# Antibody replacements against a DUF6894 domain-containing protein

The target was a DUF6894 domain-containing protein from Rhizobiaceae.

Target sequence: MKRFYFHVRTTEGLEADYDGIAFAGIEAAQADAKASLFEMMADDLSAGRQTKYLGINITDSLGTILAVVDATAAIERLPKGS

Starting antibody Fv, numbered sequentially along each chain: VH: QVQLQESGPGLVKPSQTLSLTCSFSGFSLSFYTEGVGWIRQPSGKGLEWLAHIAGDDDKSYNPSLKSRLTISKDTSKNQVSLKITSVTAADTAVYFCARENRIKSAFLSWGQGTLVTVSS VL: DIQMTQSTSSLSASVGDRVTITCRASQSIRRRLNWYQQKPGKAVKLLIYWASSLQSGVPSRFSGSGSGTDYTLTISSLQQEDFATYFCQQGFSRLYTFGQGTKLEIK

Computed backbone of the complex, before any changes:
């Protein structure tokens, strides 16, 4: 198990993750990040708002970027036939 | 649609163990960013967080109550359980379960609550 | 433990008023501050997360602000359905804590 940190990029800046979540590996962390980003974007859209969420940076405890999840990757889960 | 519902005994005698179950739908604890927390509210008082369990089985407990609390999950049944041992009148409260998102660090959806009275 | 303090236990206001509810943390919580609404007989509702982000289904008259230790919830034009108790909660530490609540009553 390795601890990954999920920093959310927004149009208003970066919302840093100070706690982290332990995963078996980066692939599982990326899948969860995509799901969470999808929900945050869907919240804005269902409220009639333009989404402010741009992506999630997945880092280690030192801040080294290990993976990036962009809003376009999360959107690919929204429509049929993606 | 996310739904959570608490179930509990209603009345418990002092010194017994209080057992609570949260049944939920509309989300899955297969994601590690998802969790379920327990929060209680004594009559006329504020909210007190008790415990949380996440999809990776990560658990946290309120430090003042930790020796008396046990949280567990049954992912196949979409259920989370909380036990509180050695109850007293101070444990009389409405008990809520709530869906937690670990990135927002917030409780997104709550059950209606179940009243538990500790009385002899 | 991070202590959350809502110094005002109750407020009286009229429909149409602008209302501000405050919350103070015992240490910096870096905008990991959430607001909830509680009404008798209803499920508790998340209003605001990350100090200022509006949760789905929450009317735009609700807003949040603050940083460090000091945070506010504002209702810009109070509606009849907004009379409730409001709680802040810190999400900076996984050992979550809530403020004591502020009850908003009809004047």
């Amino acid at each position: 198990m390795k601890r990954f940190y999920f920093h959310v990029r927004t149009t208003e800046g970066l919302e840093a993750d100070y706690d982290g979540i332990a995963f078996a590996g980066i692939e599982a962390a990326q899948a969860d990040a995509k799901a969470s980003l999808f929900e945050m974007m869907a919240d804005d859209l269902s409220a009639g708002r333009q989404t402010k969420y741009l992506g999630i940076n997945i880092t280690d405890s030192l801040g080294t970027i290990l993976a990036v999840v962009d809003a376009t990757a999360a959107i690919e889960r929204l429509p049929k036939g993606s | 649609q996310v739904q959570l519902q608490e179930s509990g005994p209603g009345l418990v005698k002092p010194s017994q163990t209080l057992s609570l179950t949260c049944s939920f739908s509309g989300f899955s604890l297969s994601f590690y960013t998802e969790g379920v927390g327990w929060i209680r509210q004594p009559s006329g008082k504020g909210l007190e967080w008790l415990a949380h369990i996440a999809g990776d089985d990560d658990k946290s407990y309120n430090p003042s109550l930790k020796s008396r609390l046990t949280i567990s999950k049954d992912t196949s049944k979409n259920q989370v359980s909380l036990k509180i041992t050695s109850v007293t009148a101070a444990d009389t409260a409405v008990y809520f379960c709530a869906r937690e998102n670990r990135i927002k660090s917030a409780f997104l959806s709550w059950g209606q609550g179940t009243l538990v009275t500790v009385s002899s | 433990d991070i202590q959350m303090t809502q110094s005002t236990s109750s407020l009286s206001a009229s429909v149409g008023d602008r209302v501000t509810i405050t919350c103070r943390a015992s240490q910096s919580i870096r905008r990991r501050l959430n607001w909830y609404q509680q009404k008798p007989g209803k499920a508790v509702k998340l209003l605001i997360y990350w100090a200022s982000s509006l949760q789905s289904g929450v009317p735009s008259r609700f807003s949040g602000s603050g940083s460090g230790t000091d945070y506010t919830l504002t209702i810009s034009s109070l509606q009849q359905e907004d009379f409730a108790t409001y709680f802040c909660q810190q999400g900076f530490s996984r050992l979550y804590t809530f403020g004591q609540g502020t009850k908003l009553e009809i004047k």

All structures and binding effects here were predicted by a model, and experiments might show otherwise.

## Design 1

The first replacement was light-chain S to F at position 53, where serine hydrogen-bonded to target K52. Predicted affinity was about level with the starting antibody, which remained the reference. The ring lay against target T10, E15 and K52, perhaps compensating for the lost bond and for another lost between light-chain S56 and target S46.

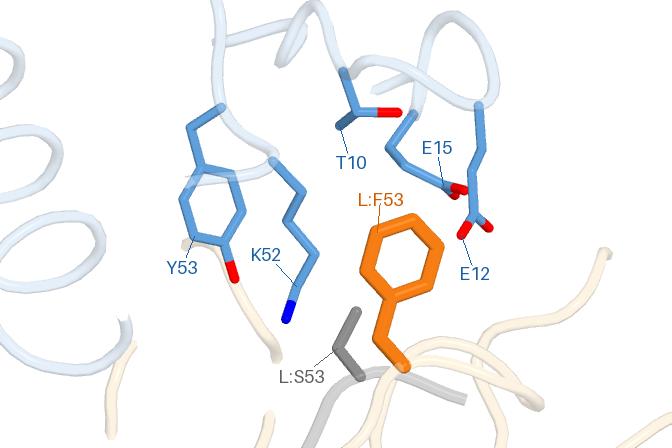
Light-chain S to F at position 53, with the old side chain gray, the new one orange, and target residues including T10, E15 and K52 blue. The close-ups each come from a single predicted structure, whose polar contacts are dashed; a bond that most other predictions lack is treated as absent in the text.

## Design 2

Heavy-chain Y to P at position 32 came with light-chain Q to H at position 55. The tyrosine rested on target F23 and bonded through its backbone to target D32, while the glutamine grazed target D43 and R49. The predicted effect was neutral, and neither was kept. Proline retained the packing but lost the bond, and histidine only brushed target D43. A new bond from heavy-chain T33 to target D32 may have compensated.

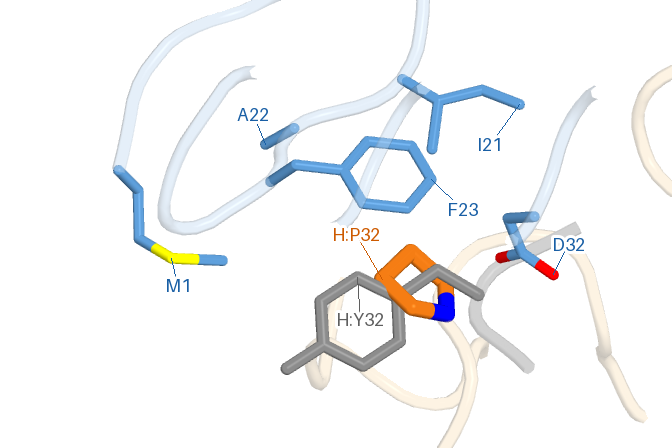
Heavy-chain Y to P at position 32, with target F23 and D32.

## Design 3

Heavy-chain I to L at position 103 altered a CDR-H3 contact with target F6. Predicted affinity hardly moved, and the reference stood. Leucine met the same ring, suggesting that either aliphatic shape fitted there.

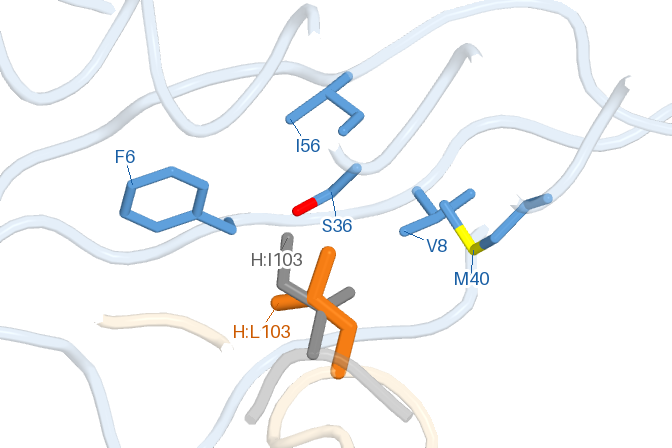
Heavy-chain I to L at position 103, with target F6, V8 and M40.

## Design 4

Light-chain S to L at position 53 again replaced the serine bonded to target K52. This design was predicted to bind far more weakly and was dropped. The antibody could not be placed reliably on the target, so no contacts explained why leucine fared so differently from phenylalanine.

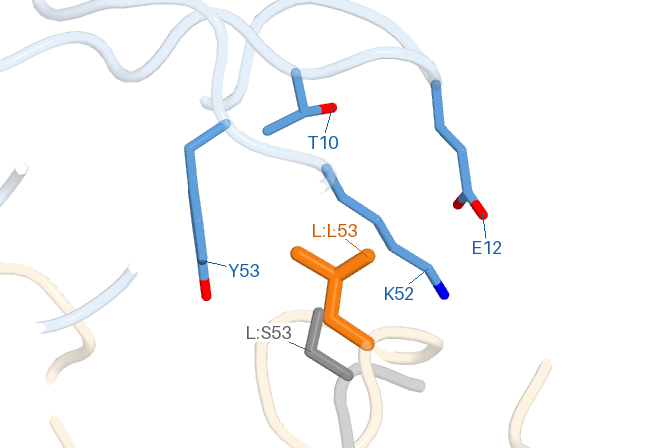
Light-chain S to L at position 53, with target T10, K52 and Y53.

## Design 5

Heavy-chain Y to F at position 32 was paired with light-chain Y to K at position 49. The first tyrosine contacted target F23 and D32; the second, a framework residue, hydrogen-bonded to target Y53. Predicted affinity fell, and both were discarded. The antibody shifted, bringing the phenylalanine to target T10, E12, E15, K52 and Y53, and the lysine against target I21, near the like-charged R3. Heavy-chain T33 lost its hold on target D32. The rearrangement probably mattered, but could not be assigned to either replacement.

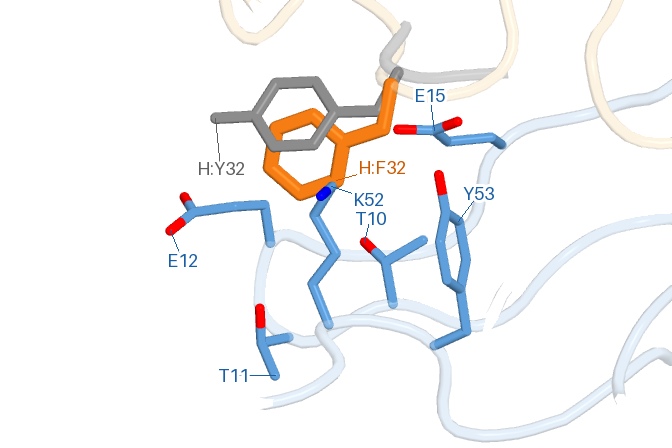
Heavy-chain Y to F at position 32, with the old binder overlaid on the new pose beside target E15, K52 and Y53.

## Design 6

The heavy chain received E to Y at position 34 and D to N at position 56. The glutamate sat near the similarly negative target E39, and the aspartate skimmed target I21 and A22. Predicted affinity rose sharply, and this design became the reference.

Heavy-chain Y34 packed against target E39 and hydrogen-bonded to it, while heavy-chain N56 bonded to the backbone of target A22. Bonds also formed from heavy-chain T33 to target D32 and from light-chain R32 to the target E15 backbone, although heavy-chain K104 lost its salt bridge to target D43. Exchanging acids for neutral hydrogen-bond donors plausibly relieved repulsion and added attraction, but the two contributions were not separated.

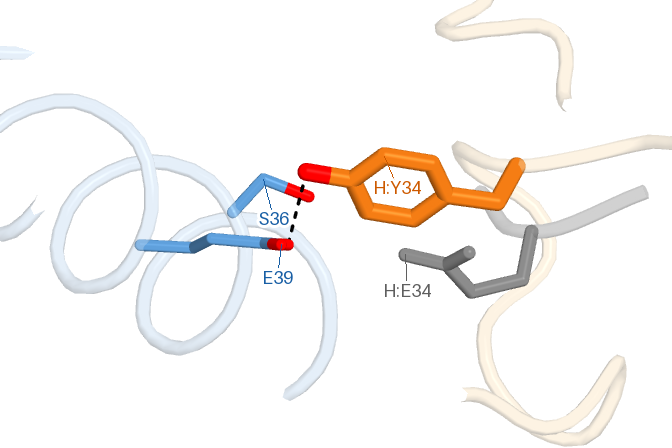
Heavy-chain E to Y at position 34, with target S36 and E39.

## Design 7

The light chain took R to N at position 32 and Q to A at position 55. The arginine formed a salt bridge with target E15 and bonded to the backbone of target E15 and A16; the glutamine's backbone bonded to target R49. The predicted effect was strongly negative, leaving the reference unchanged. Asparagine only grazed target A16 and Y18, and alanine scarcely reached target R49. Lost bonding at either site could have been responsible.

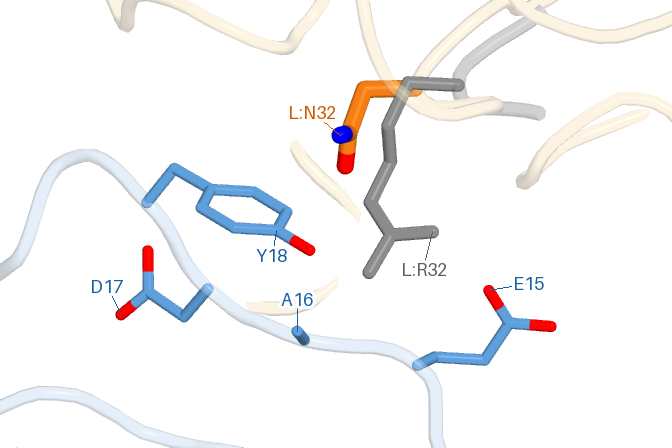
Light-chain R to N at position 32, with target E15, A16 and Y18.

## Design 8

Light-chain R to W at position 32 replaced the same partner of target E15 and A16. Predicted binding was essentially unchanged, and arginine stayed. Tryptophan packed against target A16 and kept the bond to its backbone, while light-chain R30 gained a bond to target Y18. The salt bridge thus seemed dispensable when a large donor still reached that backbone.

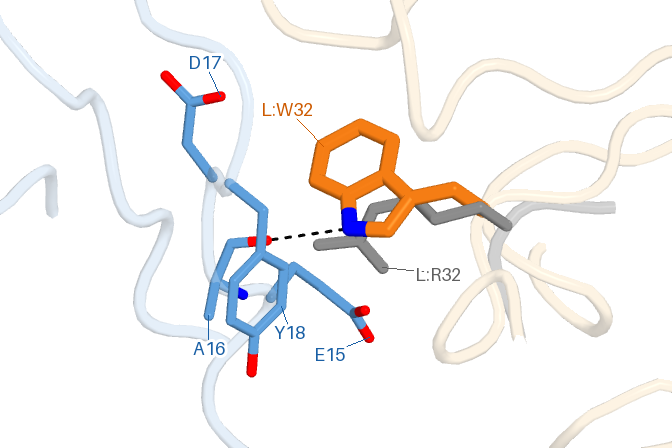
Light-chain R to W at position 32, with target E15, A16 and Y18.

## Design 9

Heavy-chain F to Y at position 31 added a hydroxyl to a ring lying on target D32 and A35. Predicted affinity held steady, so phenylalanine remained. Tyrosine made the same contacts, its hydroxyl apparently adding little.

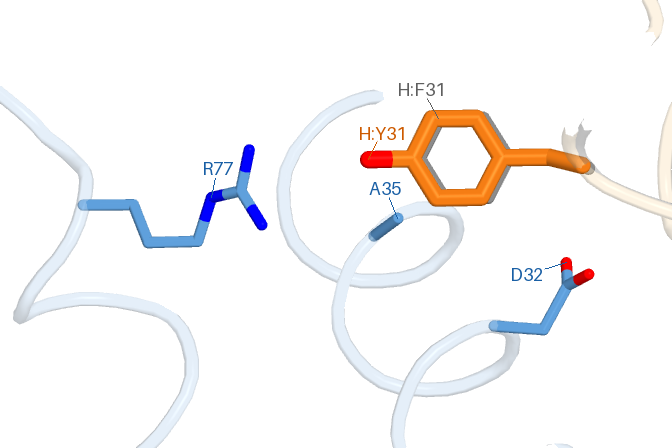
Heavy-chain F to Y at position 31, with target D32 and A35.

## Design 10

Two light-chain arginines changed: R to L at position 31 and R to E at position 94. The former made a salt bridge with target E15; the latter lay on target D19, near target R3, and bonded to the target G20 backbone. The design was predicted to bind more weakly and was set aside. Leucine found no lasting contact, and glutamate only brushed target D19. Losing positive charge beside these acidic residues was a likely cost.

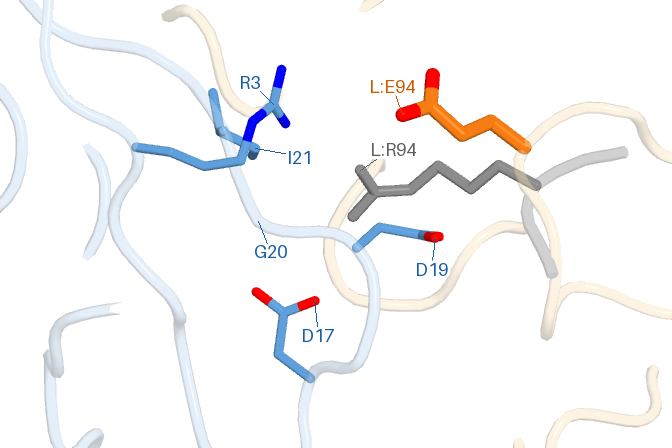
Light-chain R to E at position 94, with target R3, D19 and G20.

## Design 11

Light-chain R to S at position 31 and Y to G at position 49 replaced the partners of target E15 and Y53, respectively. Predicted affinity fell steeply, and neither was retained. Both small residues lacked stable contacts, and bonds from light-chain S53 and L54 to target K52 and R49 also vanished. Removing the framework ring may have loosened CDR-L2, though its effect was not isolated.

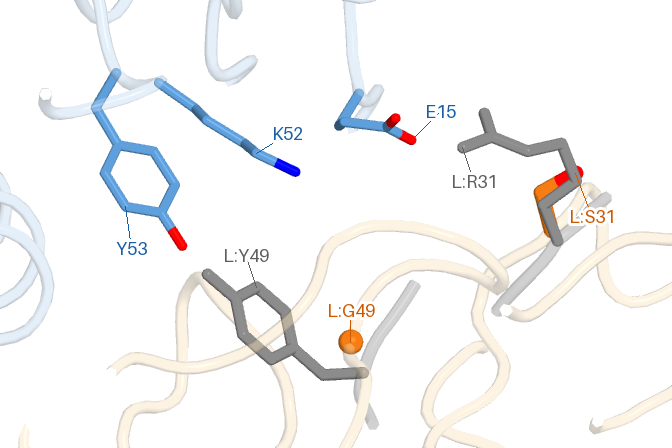
Light-chain Y to G at position 49 and R to S at position 31, with target E15, K52 and Y53.

## Design 12

Light-chain Q to D at position 55 changed a residue whose backbone bonded to target R49. The predicted effect was negative, so glutamine stayed. Despite its complementary charge, aspartate hardly touched that arginine, and light-chain L54 also lost its backbone bond to it. Loop geometry seemed to matter more here than charge.

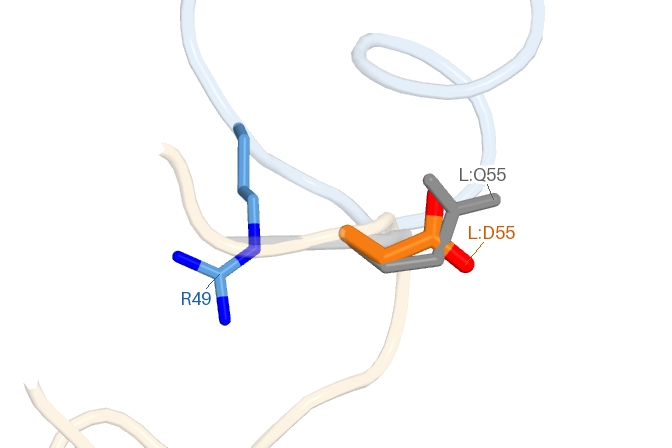
Light-chain Q to D at position 55, with target R49.

## Design 13

Heavy-chain T to S at position 33 removed a methyl group from a residue that packed against target I21 and D32 and hydrogen-bonded to target D32 and S36. This design was predicted to bind more tightly and became the reference. Serine gave up the packing but kept the bonds, and heavy-chain I103 gained contact with target M40. The smaller side chain may have let the surfaces settle together more comfortably.

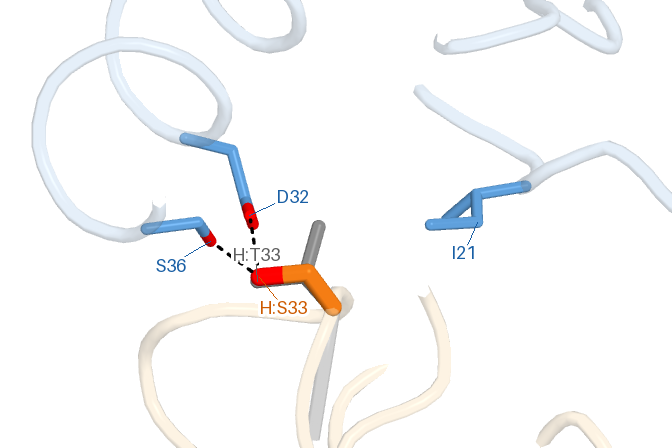
Heavy-chain T to S at position 33, with target I21, D32 and S36.

## Design 14

Heavy-chain Y to F at position 32 accompanied heavy-chain A to Y at position 54. The original tyrosine contacted target F23 and D32, whereas alanine had no persistent partner. Predicted affinity fell, and the pair was dropped. Phenylalanine preserved those contacts and added target I21, while the new tyrosine remained unengaged. The contacts did not explain the loss.

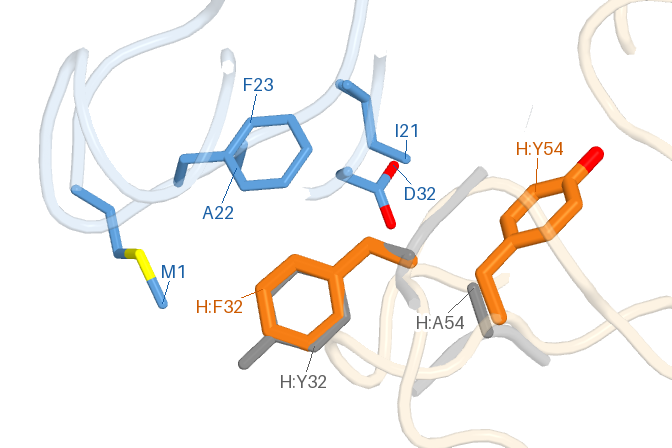
Heavy-chain Y to F at position 32 and A to Y at position 54, with target I21, F23 and D32.

## Design 15

Next came light-chain R to M at position 32 and Y to F at position 49. The arginine engaged target E15 and A16, and the tyrosine bonded to target Y53. Predicted binding was weaker, and the reference held. Methionine rested on target Y18, and phenylalanine only skimmed target Y53. Neither side chain could donate the former hydrogen bonds, a plausible reason for the decline.

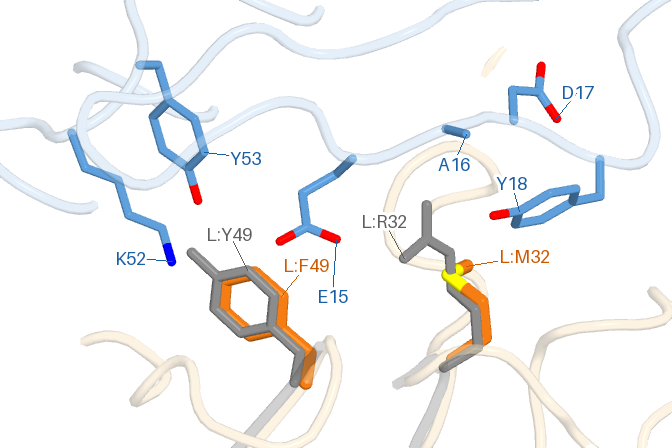
Light-chain R to M at position 32 and Y to F at position 49, with target E15, A16, Y18 and Y53.

## Design 16

Heavy-chain S to R at position 33 was combined with light-chain F to Y at position 92. Serine bonded to target D32 and S36, and phenylalanine lay against target Y18. Predicted affinity fell greatly, and neither was adopted. Tyrosine kept the ring contact. Arginine formed salt bridges with target D32 and E39, but heavy-chain R99 lost its own bridge to target E39 and heavy-chain F31 lost its packing. The bulky arginine probably displaced useful neighbours.

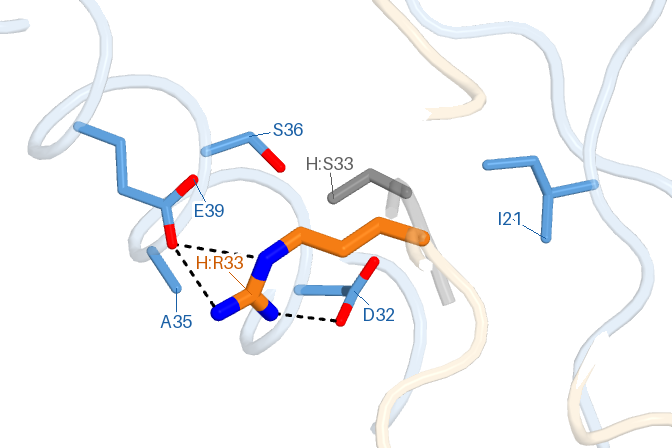
Heavy-chain S to R at position 33, with target D32, S36 and E39.

## Design 17

The heavy chain took N to R at position 56 and S to G at position 105. Asparagine bonded to the target A22 backbone; serine had no regular target contact. The design was predicted to bind much more weakly and was discarded. Arginine merely grazed target A28, and glycine stayed unengaged. The lost bond or a more flexible CDR-H3 might have outweighed new light-chain contacts with target E15, D17 and D19.

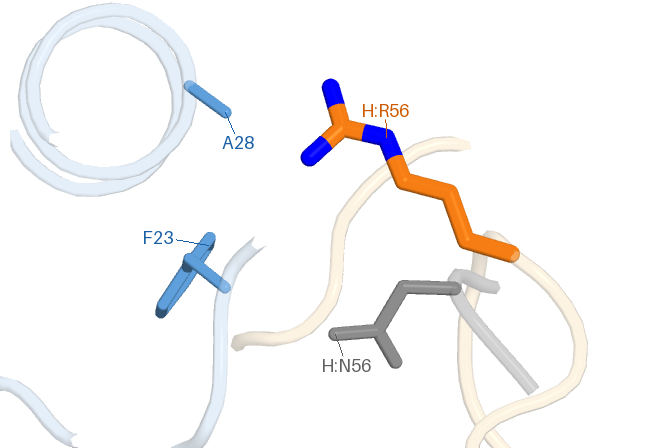
Heavy-chain N to R at position 56, with the old binder overlaid on the new pose beside target F23 and A28.

## Design 18

Light-chain R to Y at position 30 replaced a residue packed against target Y18. The predicted effect was negligible, and arginine was retained. Tyrosine met the same ring, suggesting that this contact did not depend on charge.

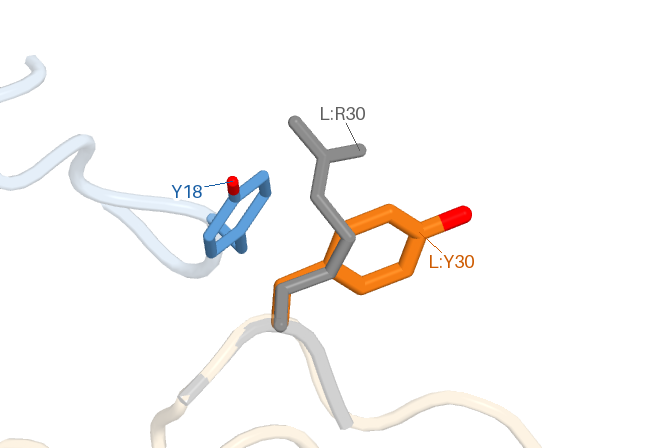
Light-chain R to Y at position 30, with target Y18.

## What the predictions favored

Design 13 was the best overall, predicted to bind far more tightly than the starting antibody, with a confidently modelled interface. It carried heavy-chain T to S at position 33, E to Y at position 34 and D to N at position 56.

Final sequence: VH: QVQLQESGPGLVKPSQTLSLTCSFSGFSLSFYSYGVGWIRQPSGKGLEWLAHIAGNDDKSYNPSLKSRLTISKDTSKNQVSLKITSVTAADTAVYFCARENRIKSAFLSWGQGTLVTVSS VL: DIQMTQSTSSLSASVGDRVTITCRASQSIRRRLNWYQQKPGKAVKLLIYWASSLQSGVPSRFSGSGSGTDYTLTISSLQQEDFATYFCQQGFSRLYTFGQGTKLEIK

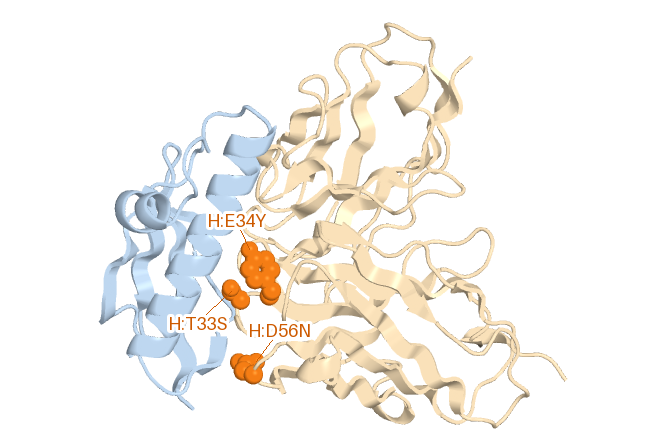
The final complex, with the target pale blue, the binder pale orange and side chains differing from the start as orange spheres.

On the heavy chain, the predictions favored a small hydroxyl side chain at position 33, facing target D32 and S36. They also favored, as a pair, neutral donors at positions 34 and 56, facing target E39 and the A22 backbone. An aromatic ring at heavy-chain 31 and an aliphatic residue at 103 supplied packing, while heavy-chain R99 paired with target E39.

On the light chain, they favored arginine or tryptophan at position 32 to reach the target A16 backbone, and glutamine over aspartate at position 55. Support for keeping light-chain R31, Y49 and R94 came only from paired replacements. The choices to avoid appeared to be acids facing the target's acidic residues, bulk at heavy-chain 33, and complementary charges introduced at the expense of existing hydrogen bonds.